Interviewer: The target is an NlpC/P60 domain-containing protein: MFAIATLMALVQQVSGTPYISGGDSPAGTDCSGLASWVSNMATGRPVYGDRFNTGNQERALLARGFKYGTQPGALVIGWNSGHTAVTLPDGTAVSSGEGGHGVKIGGGGAYQRQFSHHMYLPMEPEAPQDAPMDPFAPRHPRRSIRWPPRHPSN

The starting minibinder is: QKKKLTLKENIELEKFIADIYKEGEYTADELWKELKKNYKEYLEANLAFVLGSSLYRAAMYFKKKGDKKKAKASLNNAEKYYKLAVKEYKKLQ

Predicted structure:
């Protein structure tokens, strides 16, 4: 499991993603698609794919190691039959679909009064930062990287 | 003014970099330098996030293969570049 900085990087990267009901792609996502992305990242799963919806969210989060209820300092997901939102361990709220927006940092988070269901994932302490970052790969002459073709700006 | 990577571009580049890193020919820092050089028109926040995600993907691969040393090193490098991404995103606010 990754530290809070990892979840913060994810939500910053996906902020502004358009709202698309049933979406789970760069083109768009919905409220439960966002919650699925965050819970996947927090539990070491591929971020995109294997999504849930509010109807099966409980079972999916249990399978990802979430526990019923809330806990201070944890990753908390709150939901009802029609909406879900996330509060990160530092209190940062994130959702998709609130106020007519796509993915947005801010908003009401997991503790909104409309939510009757809550589950949480305790977060591990942040990994030490002062270890050498990369003595890992052997050094030898390398072929040039053949980067993929770039996509034009929209 | 620098461009933003789309999520599709991000996923494609993430997988590509992860495959390179798994081969062991480049360190994470070397990949960062090459990425910045070849994608200089893009926001550094996006590039740092892509690299962090690539290293995270590689770490999960090494964990599944039972290579605990490489998995831990890859996770540490992923954390480093995710933190850089957060730092760069804050500059844009």
């Amino acid at each position: 499991m990754f530290a809070i900085a990892t979840l913060m990087a994810l939500v910053q990267q996906v902020s502004g993603t358009p709202y698309i009901s049933g979406g789970d792609s760069p083109a768009g996502t919905d409220c439960s698609g966002l919650a699925s992305w965050v819970s996947n990242m927090a539990t070491g799963r591929p971020v995109y794919g294997d999504r849930f919806n509010t109807g099966n969210q409980e079972r999916a989060l249990l399978a990802r190691g979430f526990k019923y209820g809330t806990q201070p300092g944890a990753l908390v997901i709150g939901w009802n039959s029609g909406h879900t939102a996330v509060t990160l361990p530092d209190g940062t709220a994130v959702s998709s679909g609130e106020g007519g927006h796509g993915v947005k940092i801010g908003g009401g988070g997991a503790y909104q009064r409309q939510f009757s269901h809550h589950m949480y994932l305790p977060m591990e302490p942040e990994a030490p930062q002062d270890a050498p970052m990369d003595p890992f790969a052997p050094r030898h002459p390398r072929r040039s990287i053949r980067w993929p073709p770039r996509h034009p700006s929209n | 003014q620098k461009k933003k990577l789309t999520l599709k571009e991000n996923i494609e580049l993430e997988k590509f970099i992860a495959d390179i890193y798994k081969e062991g020919e480049y360190t994470a820092d070397e990949l960062w330098k090459e990425l910045k050089k070849n994608y200089k028109e893009y926001l550094e926040a996006n590039l740092a996030f892509v690299l962090g995600s690539s290293l995270y993907r590689a770490a999960m691969y090494f964990k599944k293969k039972g290579d605990k040393k490489k998995a831990k090193a890859s996770l540490n490098n992923a954390e480093k570049y995710y933190k850089l991404a957060v730092k760069e995103y804050k500059k844009l606010q």

Designer: All structures here are predicted, and the binding outcomes are computed from them rather than measured.

Interviewer: Binder Asn46 hydrogen-bonds to target Gln13, Tyr56 contacts target Phe2 and Gly44, and Tyr82 rests against target Phe2, Thr6, Ala9 and Met41. What happens to binding with Asn46 to Tyr, Tyr56 to Ile and Tyr82 to Ser?

Designer: Predicted binding is roughly unchanged, so the starting design stays. Tyr46 lies against target Gln13, Ile56 meets target Thr6, and Ser82 hydrogen-bonds to that threonine. These contacts may offset the lost aromatic packing.

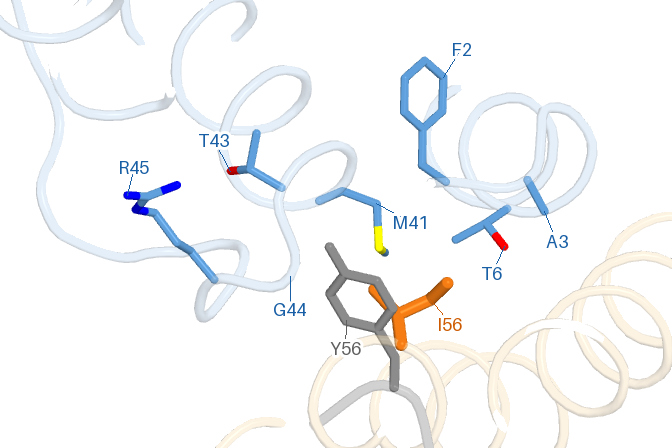
Tyr56 to Ile near target Phe2, Thr6 and Gly44, with the old side chain gray, the new one orange and target residues blue. Throughout, dashed lines are the polar contacts of just the one model drawn; a bond that most other predictions lack is treated as absent in the text.

Interviewer: Binder Glu25, in a loop, forms a salt bridge with target Arg143. Should I expect Glu25 to Tyr to boost binding?

Designer: No, expect no real change, and it isn't kept. The tyrosine only grazes the target loop around Pro141, which suggests the salt bridge is dispensable.

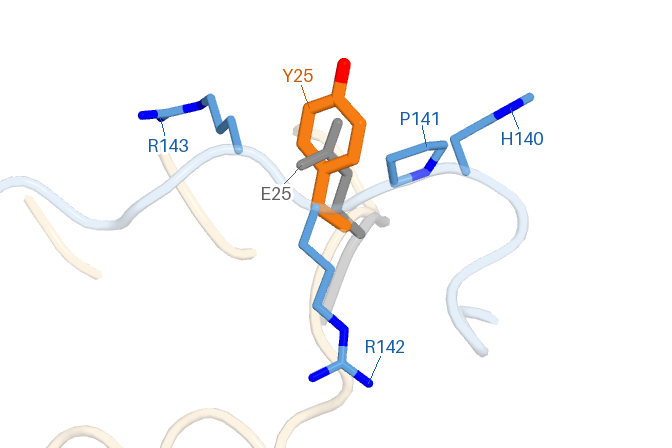
Glu25 to Tyr beside target His140, Pro141, Arg142 and Arg143.

Interviewer: Tyr56, in binder helix 3, touches target Phe2 and hydrogen-bonds to the target's Gly44 backbone. Does Tyr56 to Arg give better affinity?

Designer: Yes, better predicted affinity, making this the best design so far. Arg56 hydrogen-bonds to the backbone of target Asn40, Met41 and Arg45. A long, positive side chain probably suits the carbonyl oxygens where that target helix ends.

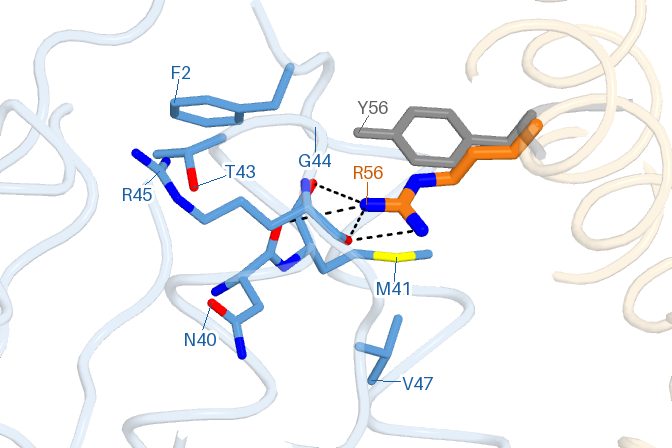
Tyr56 to Arg near target Asn40, Met41, Gly44 and Arg45.

Interviewer: In binder helix 1, Glu9 touches target His151, and Phe16 covers target Ile145, Trp147 and Pro148. Asn77, in helix 4, brushes target Pro132 through Asp134. Should a mutant with Glu9 to Asp, Phe16 to Ile and Asn77 to Ile keep, gain or lose binding?

Designer: It is predicted to gain binding, and all three replacements carry forward. Asp9 hydrogen-bonds to target His151, Ile16 retains only target Pro148, and Ile77 settles against target Pro132 and Asp134. The added hydrogen bonding and nonpolar packing may both help, but their effects can't be separated.

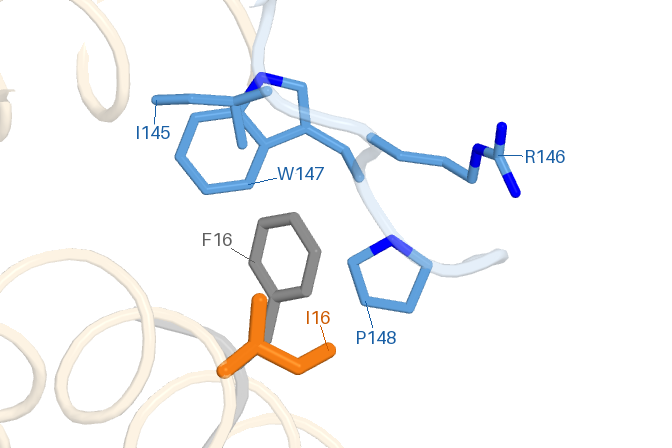
Phe16 to Ile beside target Ile145, Trp147 and Pro148.

Interviewer: The backbone of binder Ala28 hydrogen-bonds to target Asp134, which our Ile77 also touches, and binder Lys83 pairs with target Glu126. Do Ala28 to Ser, Ile77 to Asn and Lys83 to Asn push affinity up or down?

Designer: Down, in the prediction, so none is kept. Ser28 and Asn77 both hydrogen-bond to target Asp134, while Asn83 hardly reaches the target. Polar groups must shed water to pair up, so the new bonds may not repay the lost packing and salt bridge.

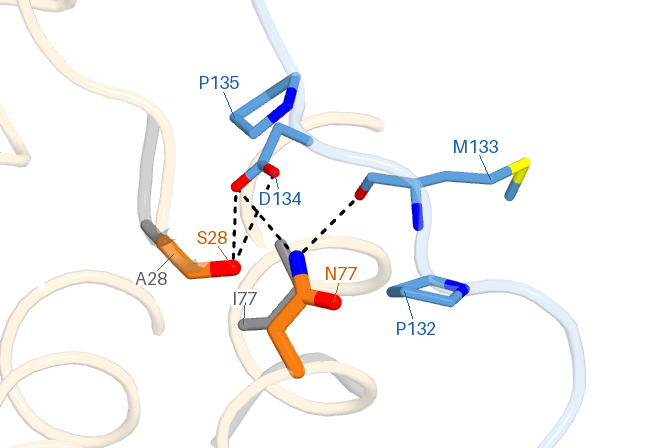
Ile77 to Asn and Ala28 to Ser around target Pro132, Met133 and Asp134.

Interviewer: Binder Lys8 lies against target Pro26 and His151, Thr27 nestles among target Asp134, Phe136, Ala137 and Pro138, and Val50 grazes target Gln13. Verdict on Lys8 to Phe, Thr27 to Leu and Val50 to Ser?

Designer: Strongly detrimental to predicted binding, so the mutant is dropped. It can't be placed reliably on the target, leaving no contacts to explain why.

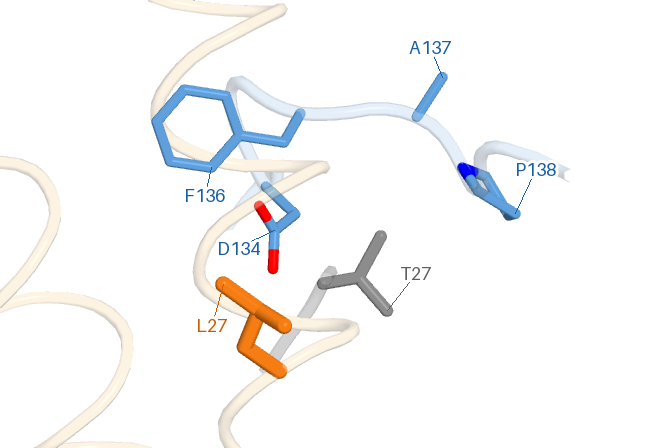
Thr27 to Leu, laid onto the earlier design's pose, near target Asp134, Phe136, Ala137 and Pro138.

Interviewer: Binder Ile16 touches target Pro148. What happens if we go with Ile16 to Glu?

Designer: Nothing really; modelled binding is about the same, and Ile16 stays. Glutamate also rests on target Pro148, so this contact apparently doesn't require a hydrophobic residue.

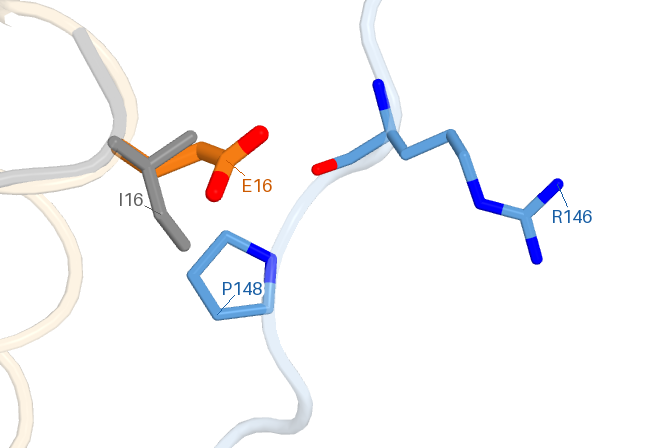
Ile16 to Glu beside target Arg146 and Pro148.

Interviewer: In binder helix 4, Leu75 touches target Phe2, while Glu79 sits near the like-charged target Glu126, the partner of our Lys83. Should I expect a boost from Leu75 to Asp, Glu79 to Asp and Lys83 to Leu?

Designer: Yes, a boost is predicted, and this becomes the best design so far. Leu83 takes over the contact with target Phe2, Asp75 has no stable partner, and Asp79 remains near target Glu126. Nonpolar packing from position 83 may be worth more than the salt bridge, though the replacements aren't tested separately.

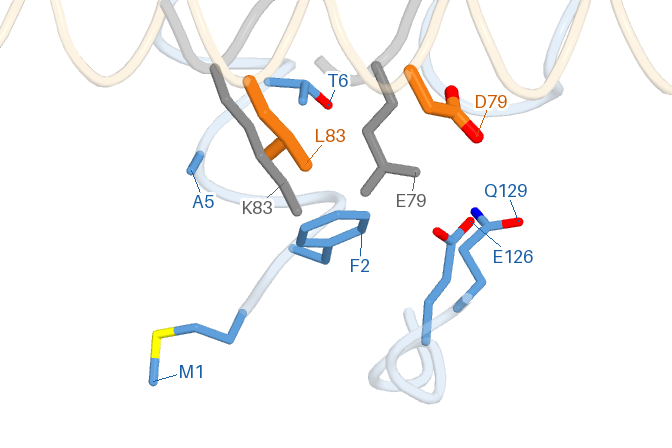
Glu79 to Asp and Lys83 to Leu near target Phe2, Ala5 and Glu126.

Interviewer: Binder Glu25 still pairs with target Arg143. Does Glu25 to Asp give better affinity than the best design so far?

Designer: No, about equal predicted affinity, so Glu25 stays. Aspartate pairs with target Arg139 instead. Since tyrosine is tolerated too, this position seems undemanding.

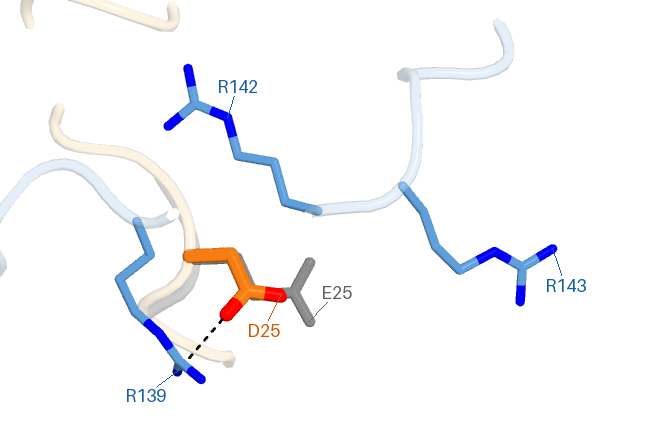
Glu25 to Asp among target Arg139, Arg142 and Arg143.

Interviewer: Binder Leu7 fits among target Thr17, Pro26, Gly28, Trp37 and Tyr48. Our Thr27 meets the target loop around Phe136, and our Arg56 now lies against target Gly44 and Arg45. Should Leu7 to Tyr, Thr27 to Phe and Arg56 to Asn keep, gain or lose binding?

Designer: A large loss is expected, so none carries forward. Tyr7 hydrogen-bonds to target Thr17 but leaves target Pro26, Trp37 and Tyr48. Phe27 keeps most of the loop contacts, and Asn56 has no lasting partner. Poorer fit at position 7 and lost reach and charge at 56 are plausible causes.

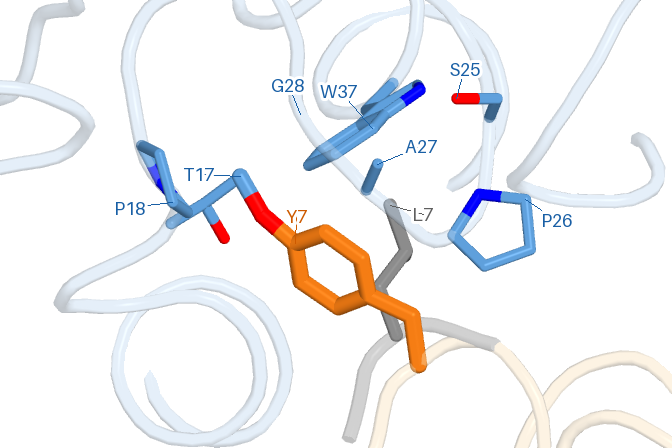
Leu7 to Tyr near target Thr17, Pro26, Gly28 and Trp37.

Interviewer: Binder Tyr39, in a loop, touches target Trp147 and Arg150 and hydrogen-bonds to the target's Pro148 backbone. Our Asn46 bonds to target Gln13, and our Asn76 skims target Pro132. Do Tyr39 to Met, Asn46 to Tyr and Asn76 to Thr push affinity up or down?

Designer: Far down, by prediction, and the mutant is set aside. The binder shifts, Met39 keeps only target Trp147, and neither Tyr46 nor Thr76 holds a contact. Lost hydrogen bonds may matter, although Tyr46 is tolerated in the first mutant.

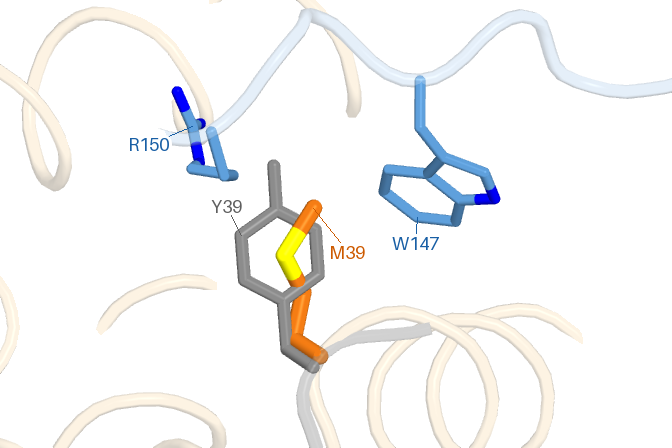
Tyr39 to Met near target Trp147 and Arg150, with the old binder laid onto the new pose.

Interviewer: Binder Arg56 rests on target Gly44 and Arg45. What happens with Arg56 to Lys?

Designer: Computed binding is roughly unchanged, and Arg56 stays. Lysine only brushes target Gly44 and Pro46, so length and positive charge may count for more than arginine's particular contacts.

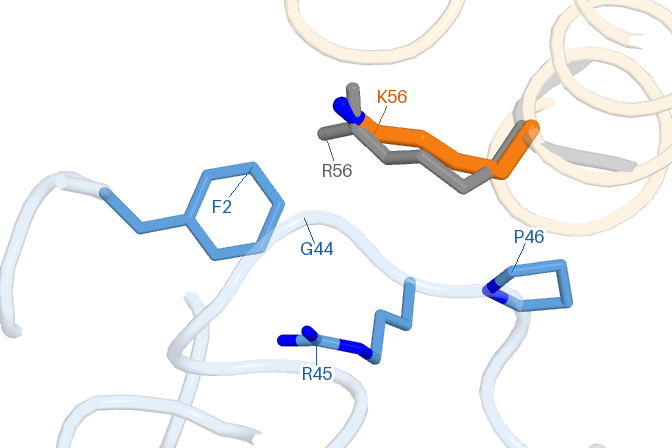
Arg56 to Lys near target Gly44, Arg45 and Pro46.

Interviewer: Binder Leu5 grazes target Gln13, Leu7 occupies the patch around target Trp37, and Leu83 touches target Phe2. Should I expect a boost from Leu5 to Val, Leu7 to Lys and Leu83 to Ile?

Designer: No, expect a steep decline, so the leucines stay. Val5 makes no stable contact, Ile83 loses target Phe2, and Lys7 touches target Val14, Pro26 and Tyr48 but no longer Trp37. A charge in that largely nonpolar patch may be costly, as may the altered branching at position 83.

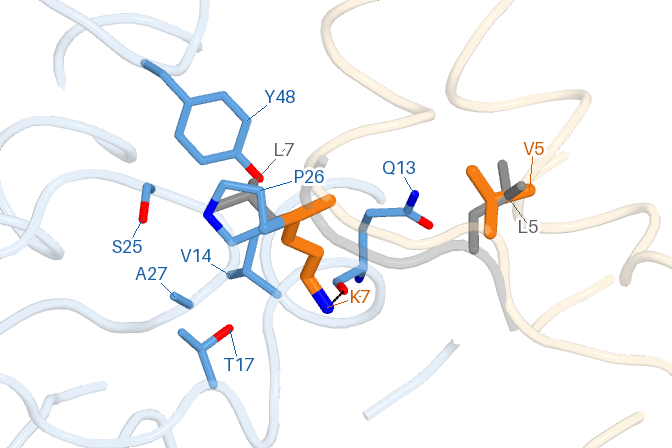
Leu7 to Lys and Leu5 to Val near target Gln13, Val14, Pro26 and Tyr48.

Interviewer: Phe49, in binder helix 3, sits against target Ala9, Leu10, Gln13 and Met41. Does Phe49 to Ala give better affinity?

Designer: No, far poorer predicted affinity, so Phe49 stays. No dependable bound arrangement emerges. The ring probably anchors the binder against the target's helices, filling space that a methyl group cannot.

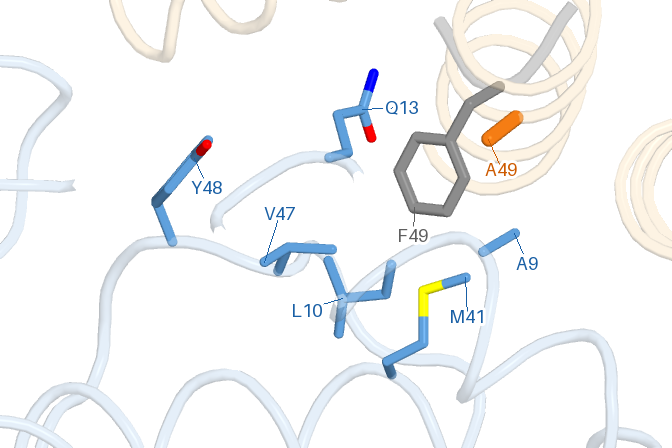
Phe49 to Ala among target Ala9, Leu10, Gln13 and Met41.

Interviewer: Binder Lys8 contacts target Pro26 and His151, and Glu23 skims target Arg143. Our Glu30 touches target Pro138 and forms a salt bridge with target Arg142. Verdict on Lys8 to Leu, Glu23 to Asp and Glu30 to Lys?

Designer: Strongly detrimental in the prediction, and none is kept. The modelled complex is too uncertain to read contacts from. Lys30 might repel target Arg142, but losing binder Lys8 could also matter.

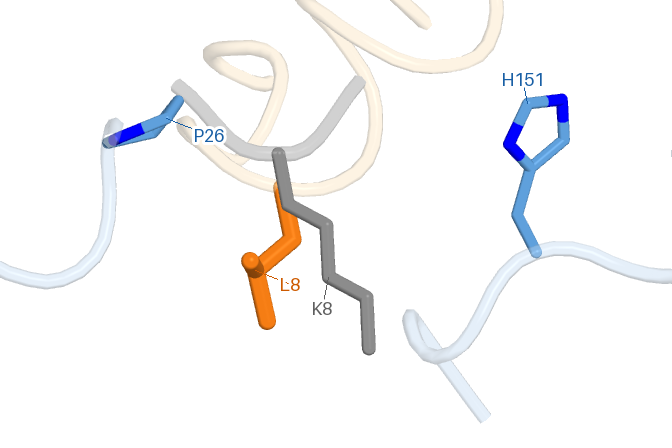
Lys8 to Leu near target Pro26 and His151.

Interviewer: Which design is best overall?

Designer: The one combining Glu9 to Asp, Phe16 to Ile, Tyr56 to Arg, Leu75 to Asp, Asn77 to Ile, Glu79 to Asp and Lys83 to Leu. It is predicted to bind far better than the start, with a confidently modelled interface.

Its sequence is: QKKKLTLKDNIELEKIIADIYKEGEYTADELWKELKKNYKEYLEANLAFVLGSSLRRAAMYFKKKGDKKKAKASDNIADKYYLLAVKEYKKLQ

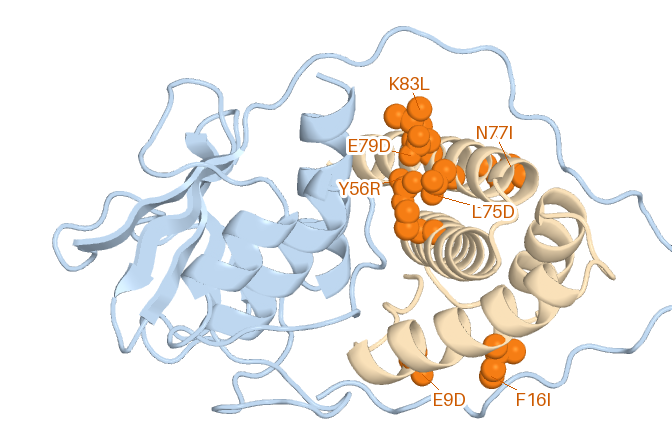
The final complex, with the target pale blue, the binder pale orange and side chains that differ from the start as orange spheres.

Interviewer: What does this target want from a binder?

Designer: The predictions most clearly favor a large hydrophobic side chain like Phe49 against target Leu10 and Met41, and a long, positive one at binder position 56 near target Gly44. Single replacements support both.

With less certainty, because the evidence comes from combined replacements, they favor nonpolar packing from Leu7 on target Trp37 and Tyr48, Ile77 on target Pro132, and Leu83 on target Phe2. They likewise favor hydrogen bonds from Asp9 to target His151 and Tyr39 to the target's Pro148 backbone, along with keeping binder Lys8, the small Thr27, and an acidic Glu30 facing target Arg142.

Binder positions 16 and 25 appear tolerant. The predictions argue against shrinking Phe49 and, more tentatively, against an aromatic or charged residue at 7, hydrophobic replacements at 8, extra bulk at 27 and a charge reversal at 30.